# Side-chain changes in a minibinder against a DUF2507 domain protein

The target is a DUF2507 domain-containing protein from Bacillales.

Target sequence: MKSSTGNDTAAEQLTVPAFGYELMRDILIPEILGKETPDILYWAGKHLARKFPLITFDEIVSFFHEAGWGTLTIKKEEKYRIEFELAGPIIGRQLEIGRESTFKLEAGFLAEQYRMQKKLITEAAEEVMKKAKKVRITVQWDQKDPSGE

Starting binder, 88 residues: SREEFRQAVRSFLLFLLEVLAERAESQGEHDFRDIYRQLRDILESGEPLTDEAIEEAIERARRRNPRGFNEDKADLARKILRIARRFQ

The two are predicted to dock like this:
Amino acid sequence: MKSSTGNDTAAEQLTVPAFGYELMRDILIPEILGKETPDILYWAGKHLARKFPLITFDEIVSFFHEAGWGTLTIKKEEKYRIEFELAGPIIGRQLEIGRESTFKLEAGFLAEQYRMQKKLITEAAEEVMKKAKKVRITVQWDQKDPSGE
Amino acid sequence: SREEFRQAVRSFLLFLLEVLAERAESQGEHDFRDIYRQLRDILESGEPLTDEAIEEAIERARRRNPRGFNEDKADLARKILRIARRFQ
Repeated sequence: MKSSTGNDTAAEQLTVPAFGYELMRDILIPEILGKETPDILYWAGKHLARKFPLITFDEIVSFFHEAGWGTLTIKKEEKYRIEFELAGPIIGRQLEIGRESTFKLEAGFLAEQYRMQKKLITEAAEEVMKKAKKVRITVQWDQKDPSGE
Repeated sequence: SREEFRQAVRSFLLFLLEVLAERAESQGEHDFRDIYRQLRDILESGEPLTDEAIEEAIERARRRNPRGFNEDKADLARKILRIARRFQ
């Protein structure tokens, strides 16, 4: 654990070219899944969250970093919603390419993490802020709509 | 290794089939939910994957809802079967 405290070593962290990551995520996966790729990815994100249940926000941030999903921060926290901001070099590059990458996978992952914690129906939506090179992800639940436990 | 790759493909297809079944259920597409679950069960069991395994279920779903039948879901089920059979 010492080598992972705030820093990575070359032996513990492998890197890939950004194009290779983008080829898989933005070209190959949509080719397999077809035109409904964004919606299927939203559900895939929910399924991933159930395989990797996380308790704290710091755990979620670490997961985003390790998965190459970018740097996640909380911008606004309200009683029934949280507004996240997703940023970092990989996000900037994805938005710079001009082809609209879907962030439904990340949104679905966050929605399900909070559904499991709150035990209320939870959904998420993303909004691309291209000029700011950021993505806003809003996660919202309603105390009147239990998700089942 | 070649067996490690086959296991990775199998694991991915199982994950995908669960996702597709959950999504189909949320859409009220219970026939396709069941088709994807059937594929998952066959893949998990290691039983032979044949075209008959899903085509009767697909045709049954088409007869139940000919105007609303989702060809994209049917095509995806067939694509998954082909991939699974290649690496079985």

All structures and binding outcomes described here are computer predictions, not measurements.

## Round 1: Ile20 and Arg79

With isoleucine in place of Leu20 and arginine in place of Lys79, the binder ranks about level with the starting design. Ile20, in the binder's first helix, rests against target Ile40 as leucine does. Arg79, in the fourth helix, keeps lysine's hydrogen bond to the backbone of target Ile32, and binder Leu76 gains a contact with target Leu33. Both changes conserve side-chain character, which fits the level result. The starting design remains the parent, the best design so far.

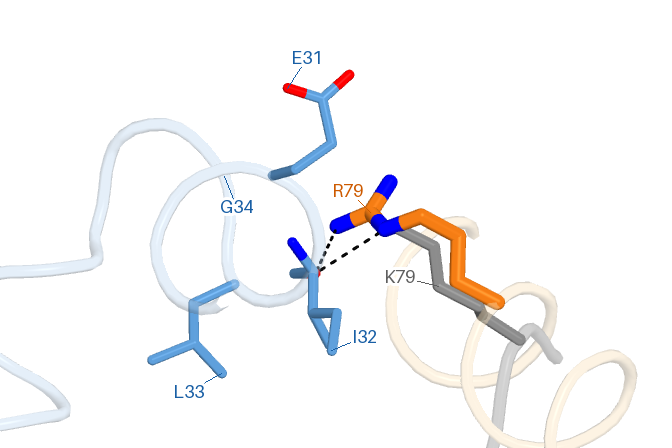
Arginine in place of Lys79 beside target Glu31, Ile32, Leu33 and Gly34, with the old side chain gray, the new one orange and the target's residues blue. Each close-up shows one of several predicted models, with close polar atoms joined by dashes; only those that persist from model to model count as bonds in the text.

## Round 2: Asn15 and Val23

Asparagine in place of Phe15 and valine in place of Arg23 make predicted affinity fall steeply, and no reliable bound structure emerges. In the parent, Phe15 lies against target Ala44, His47, Leu48 and Lys51. Arg23 forms salt bridges with target Glu36 and Asp39 while packing against target Ile40 and Trp43. Asparagine lacks the broad nonpolar ring, and valine has neither arginine's reach nor its charge. Either loss could explain the fall, and the pair is dropped.

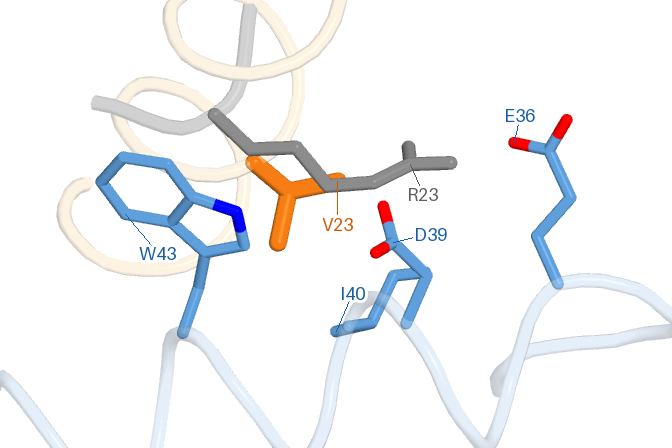
Valine in place of Arg23, laid onto the earlier design's pose, with target Glu36, Asp39, Ile40 and Trp43.

## Round 3: Asp22 and His23

A variant with aspartate in place of Glu22 and histidine in place of Arg23 ranks lower. The parent's Glu22 touches target Trp43 and pairs with target Arg50. Aspartate keeps the charge but is one carbon shorter, while histidine is mostly neutral and unlikely to replace arginine's two salt bridges. These explanations are inferences, since the model cannot place the variant with confidence. The parent stays.

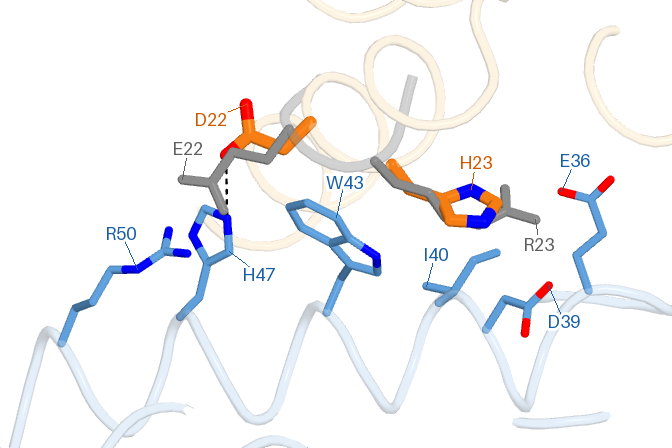
Histidine in place of Arg23 and aspartate in place of Glu22, with target Glu36, Asp39, Ile40, Trp43, His47 and Arg50.

## Round 4: Met19, Gln72 and Phe76

Methionine in place of Val19, glutamine in place of Asp72 and phenylalanine in place of Leu76 bring a large fall in predicted affinity, with no dependable pose. The parent's Val19 sits against target Trp43, Ala44 and His47, where a longer side chain may not fit. Glutamine cannot form Asp72's salt bridge to target Lys35, although it removes a like charge near target Glu36. Phenylalanine adds bulk where Leu76 only grazes target Ile32 and Ile40. The three effects cannot be separated, and none of the changes is kept.

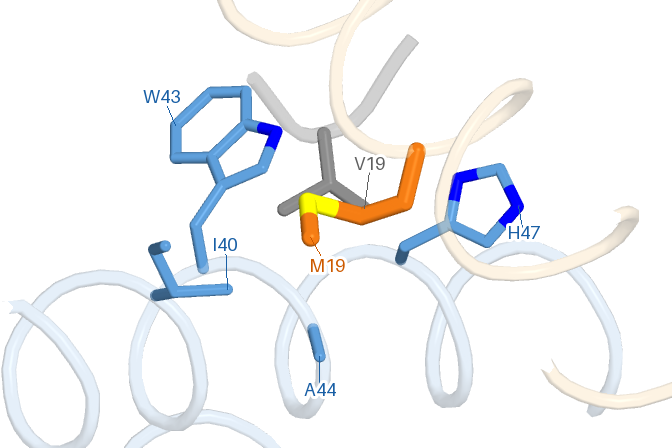
Methionine in place of Val19, with target Ile40, Trp43, Ala44 and His47.

## Round 5: Ser15 and Ile19

With serine in place of Phe15 and isoleucine in place of Val19, the design ranks far lower and its binding mode is uncertain. Serine is too small and polar to cover the patch around target Ala44 and Leu48 as phenylalanine does. Isoleucine adds just one carbon, though even that might crowd target Trp43. Losing the ring seems the likelier cause, but neither change is tested alone. Both are discarded.

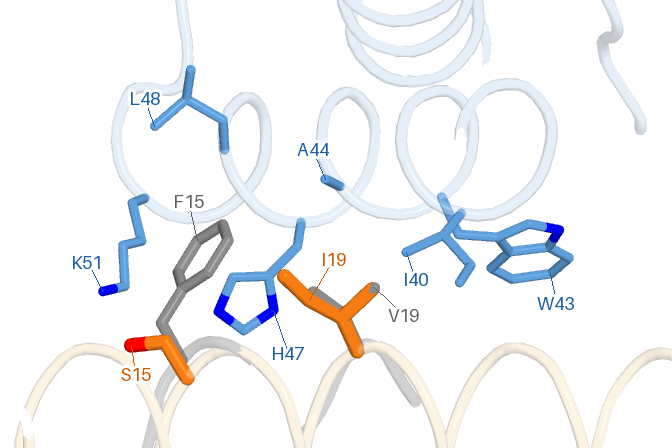
Isoleucine in place of Val19 and serine in place of Phe15, with target Ile40, Trp43, Ala44, His47, Leu48 and Lys51.

## Round 6: Val76 and Arg79

Valine in place of Leu76 and arginine in place of Lys79 make predicted affinity rise sharply. Where leucine only brushes target Ile32 and Ile40, Val76 packs against target Leu33. Arg79 hydrogen-bonds to the backbone of both Glu31 and Ile32 on the target, extending lysine's hold on Ile32, and also lies against that residue. Binder Leu16 and Ile80 gain contacts with target Ile32 too.

The smaller valine may let the fourth helix settle closer, where arginine's branched tip can reach more backbone oxygens. Arg79 brings no gain alongside Ile20 in round 1, so the benefit may depend on Val76. This variant becomes the parent.

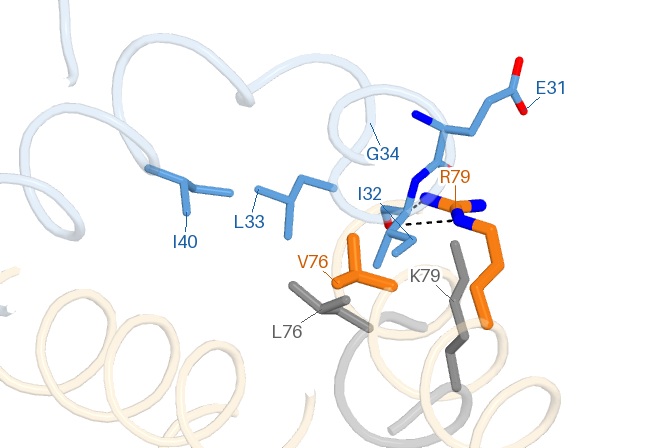
Arginine in place of Lys79 and valine in place of Leu76, with target Glu31, Ile32, Leu33, Gly34 and Ile40.

## Round 7: Arg15 and Met22

Given arginine in place of Phe15 and methionine in place of Glu22, the binder ranks far below its new parent and has no convincing docked position. Arginine would bring positive charge to a partly nonpolar patch beside target Lys51. Methionine cannot reproduce Glu22's salt bridge to target Arg50 or the hydrogen bond it now makes to target His47. Both changes probably suit this basic stretch of the target poorly, and neither is retained.

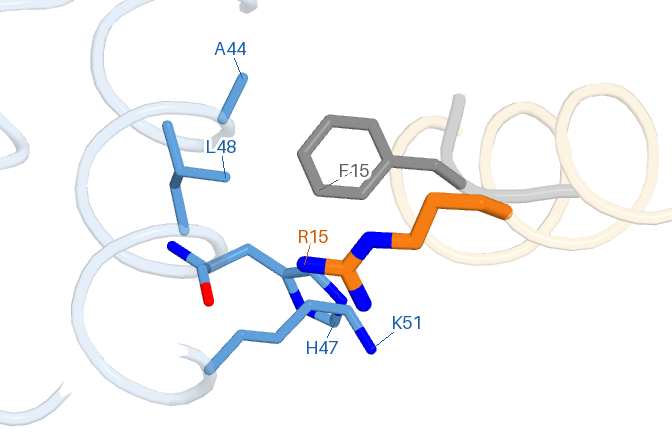
Arginine in place of Phe15, laid onto the earlier design's pose, with target Ala44, His47, Leu48 and Lys51.

## Round 8: Arg12, Met18 and Ser76

Predicted affinity after arginine in place of Phe12, methionine in place of Glu18 and serine in place of Val76 is much lower. No trustworthy complex is modelled, so only the parent's contacts offer clues: Phe12 meets target Ile29, Glu18 meets target His47, and Val76 meets target Leu33. Putting charged or polar groups against the two aliphatic residues is a plausible cost. The parent is unchanged.

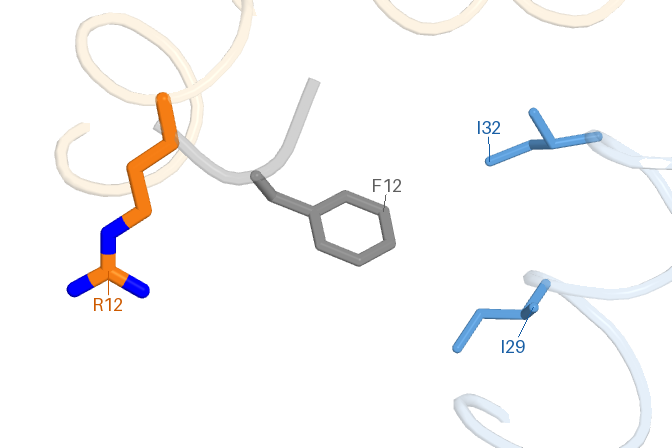
Arginine in place of Phe12, laid onto the earlier design's pose, with target Ile29 and Ile32.

## Round 9: Ile20, Ala26 and Asn72

Isoleucine in place of Leu20, alanine in place of Ser26 and asparagine in place of Asp72 leave the design ranking far lower. Ile20 and Ala26 preserve the contacts with target Ile40 and Trp43, respectively. Asn72 still touches target Lys35 but, being neutral, loses the salt bridge. Elsewhere, binder Phe15 loses contact with target Lys51, and binder Glu22 with target Trp43. The missing charge pair is the most direct explanation, though the other changes may contribute. All three are set aside.

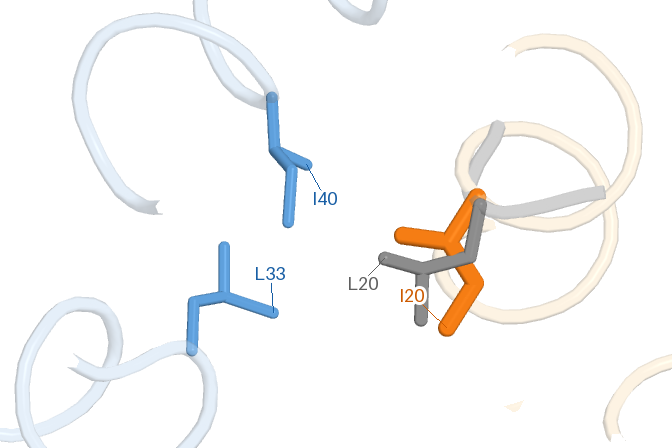
Isoleucine in place of Leu20, with target Leu33 and Ile40.

## Round 10: Ser22, Met23 and Tyr72

With serine in place of Glu22, methionine in place of Arg23 and tyrosine in place of Asp72, predicted affinity falls a long way and the pose is unresolved. The changes remove the binder's charged partners for target Arg50, Glu36, Asp39 and Lys35 at once. That combined loss probably matters, although it says little about any single position. The parent stands.

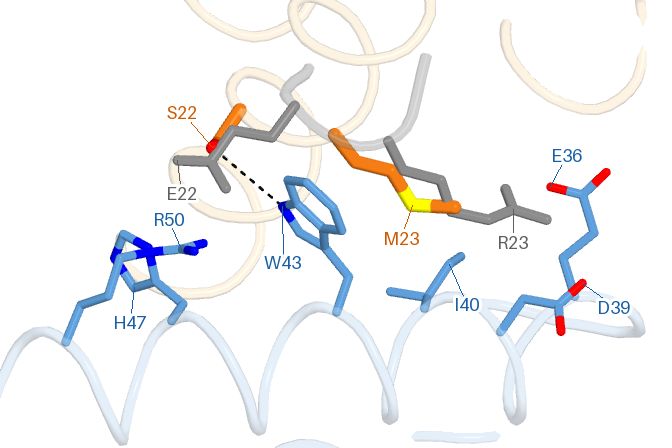
Methionine in place of Arg23 and serine in place of Glu22, with target Glu36, Asp39, Ile40, Trp43, His47 and Arg50.

## Round 11: His20 and Ser23

The combination of histidine in place of Leu20 and serine in place of Arg23 ranks much lower, without a credible bound arrangement. Both parent residues pack against target Ile40. Histidine would put a polar ring there, and serine is too short and uncharged to take over arginine's packing or salt bridges. The pair likely leaves this patch poorly covered and is not carried forward.

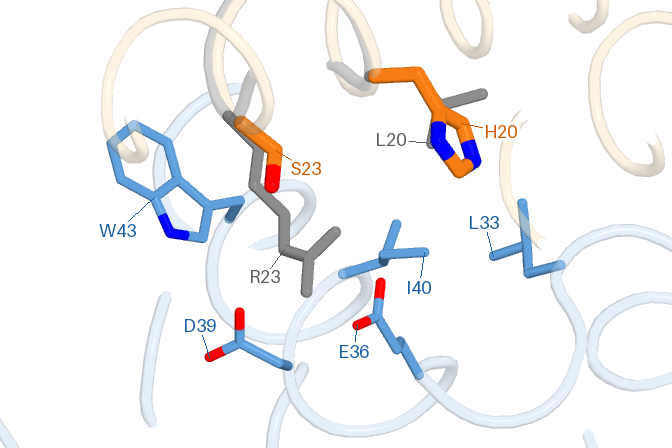
Serine in place of Arg23 and histidine in place of Leu20, laid onto the earlier design's pose, with target Leu33, Glu36, Asp39, Ile40 and Trp43.

## Round 12: Gly1, Leu12 and Val83

With glycine in place of Ser1, leucine in place of Phe12 and valine in place of Ile83, predicted affinity rises. Position 1 makes no lasting target contact in either form. Leu12 keeps the contact with target Ile29 and adds Met24, while Val83 keeps target Ile32 and adds Leu28. Binder Glu18 gains a hydrogen bond to target His47 and a salt bridge to target Lys51, and binder Leu20 reaches target Leu33. Binder Arg23 packs less against target Glu36 and Asp39 but retains both salt bridges.

Two smaller nonpolar side chains thus touch more of the target, suggesting a closer fit, though neither can be credited alone. All three changes enter the parent.

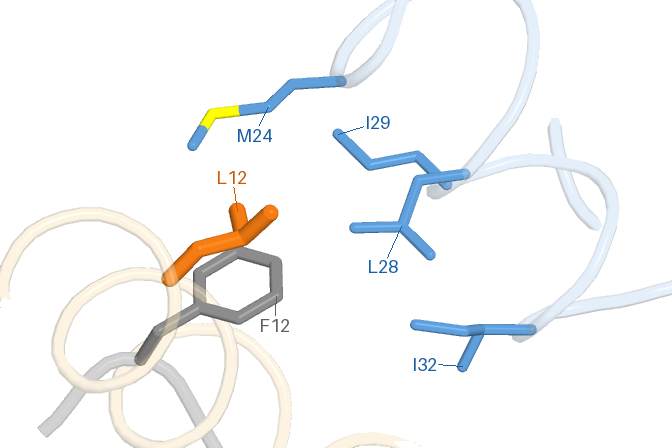
Leucine in place of Phe12, with target Met24, Leu28, Ile29 and Ile32.

## Round 13: Ile20 and Met23

Isoleucine in place of Leu20 and methionine in place of Arg23 rank lower than the updated parent. Ile20 holds target Ile40 but loses Leu33. Met23 packs against target Asp39, Ile40 and Trp43, yet forms neither of arginine's salt bridges. Binder Glu18 loses its bonds to target His47 and Lys51. Binder Asp72 loses its pairing with target Lys35 and sits near the like-charged target Glu36, which binder Lys73 now touches. The weakened polar network probably underlies the result, and the parent is kept.

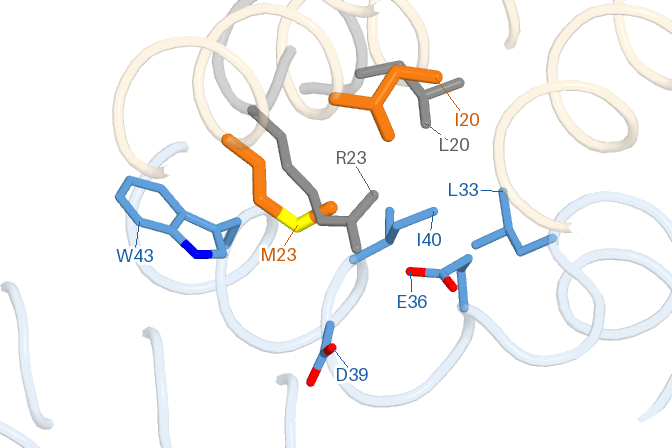
Methionine in place of Arg23 and isoleucine in place of Leu20, with target Leu33, Glu36, Asp39, Ile40 and Trp43.

## Round 14: Met23, Leu35 and Lys44

Methionine in place of Arg23, leucine in place of Ile35 and lysine in place of Glu44 produce a steep fall in predicted affinity. Met23 again supplies packing without salt bridges. Binder Glu18 no longer pairs with target Lys51, and binder Leu20 loses target Leu33. Positions 35 and 44, in the binder's second helix, have no stable target contact before or after, so the contacts do not explain why the fall exceeds that in round 13. The variant is dropped.

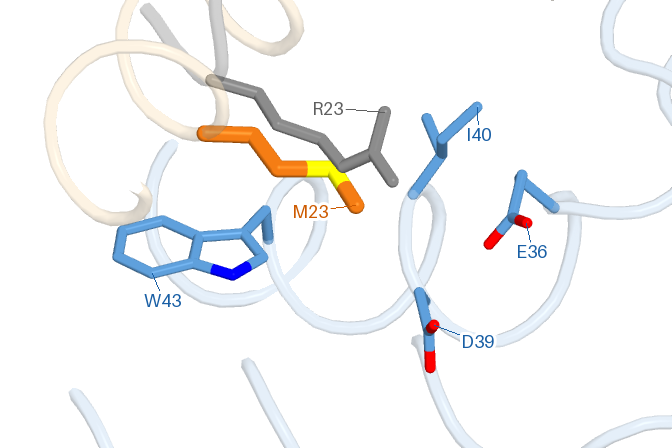
Methionine in place of Arg23, with target Glu36, Asp39, Ile40 and Trp43.

## Round 15: Met23, Ala26 and Lys79

With methionine in place of Arg23, alanine in place of Ser26 and lysine in place of Arg79, the binder ranks far lower. Ala26 still meets target Trp43, but the salt bridges from position 23 disappear, as does binder Leu20's contact with target Leu33. Lys79 keeps the backbone hydrogen bond to target Glu31 and the packing on target Ile32, while losing the bond to Ile32's backbone. Giving up both arginines plausibly loosens both contacting helices. The parent remains.

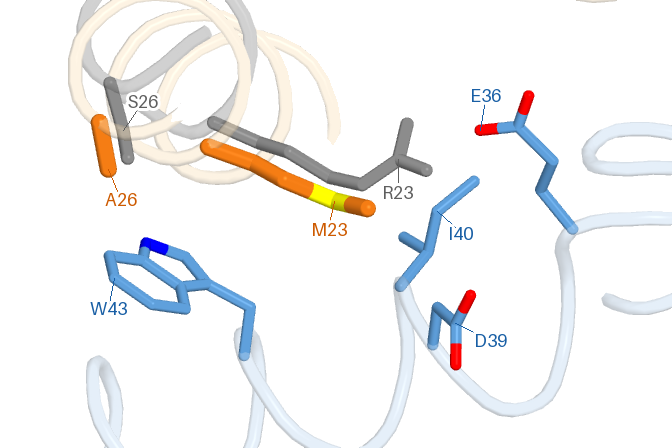
Methionine in place of Arg23 and alanine in place of Ser26, with target Glu36, Asp39, Ile40 and Trp43.

## Round 16: Val5, Met23 and Lys79

Valine in place of Phe5, methionine in place of Arg23 and lysine in place of Arg79 lower predicted affinity greatly. The shorter Val5 loses phenylalanine's contact with target Met24. Lys79 still packs on target Ile32 but trades arginine's backbone hydrogen bonds for a salt bridge to target Glu31. Met23 again lacks the salt bridges, and binder Leu20 again loses target Leu33. Every variant with Met23 ranks lower, which implicates the lost charge, although that change is never isolated. None of these changes is kept.

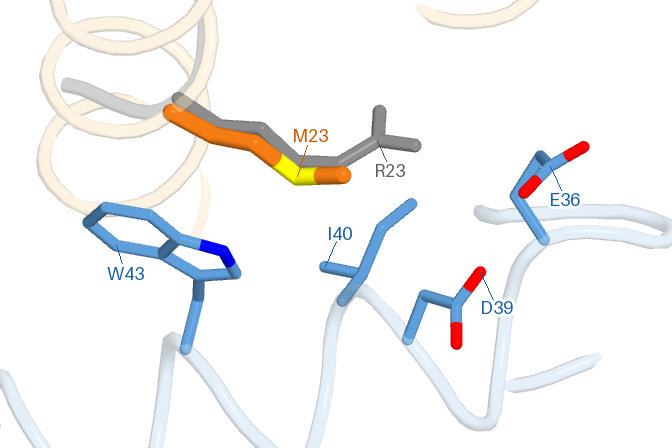
Methionine in place of Arg23, with target Glu36, Asp39, Ile40 and Trp43.

## Final design

The best design comes from round 12 and carries Gly1, Leu12, Val76, Arg79 and Val83. It ranks far higher than the starting binder, and its interface is predicted with confidence.

Final sequence: GREEFRQAVRSLLLFLLEVLAERAESQGEHDFRDIYRQLRDILESGEPLTDEAIEEAIERARRRNPRGFNEDKADVARRILRVARRFQ

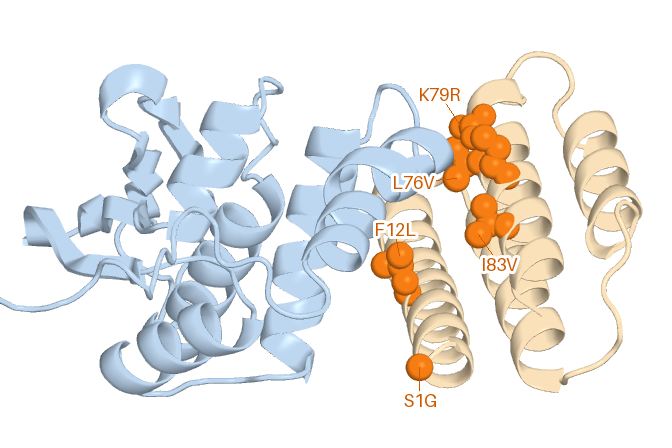
The whole final complex, with the target pale blue, the binder pale orange and the side chains that differ from the start as orange spheres.

## What the predictions favor

The predictions favor a nonpolar core contributed by the binder's first and fourth helices. Phe15 and Val19 cover the target helix running from Trp43 to Lys51, and Leu20 bridges target Leu33 and Ile40. Binder Phe5, Val9 and Leu12 gather around target Met24, while binder Val76, Ile80 and Val83 line target Leu28, Ile32 and Leu33. An aromatic ring appears to suit position 15, and compact aliphatic side chains suit positions 12, 76 and 83.

Around this core, the predictions favor matched charges. Binder Arg23 pairs with target Glu36 and Asp39, binder Glu18 and Glu22 with target Lys51 and Arg50, and binder Asp72 and Lys73 with target Lys35 and Glu36. Arginine at position 79, in company with Val76, hydrogen-bonds to the backbone of target Glu31 and Ile32.

Because changes are always tested in groups, the cautions are inferences. The predictions disfavor polar or charged side chains at binder positions 12, 15, 20 and 76, added bulk at 19 and 76, and loss of charge at 22 or 72. Above all, they disfavor replacing Arg23, since every variant without it ranks lower.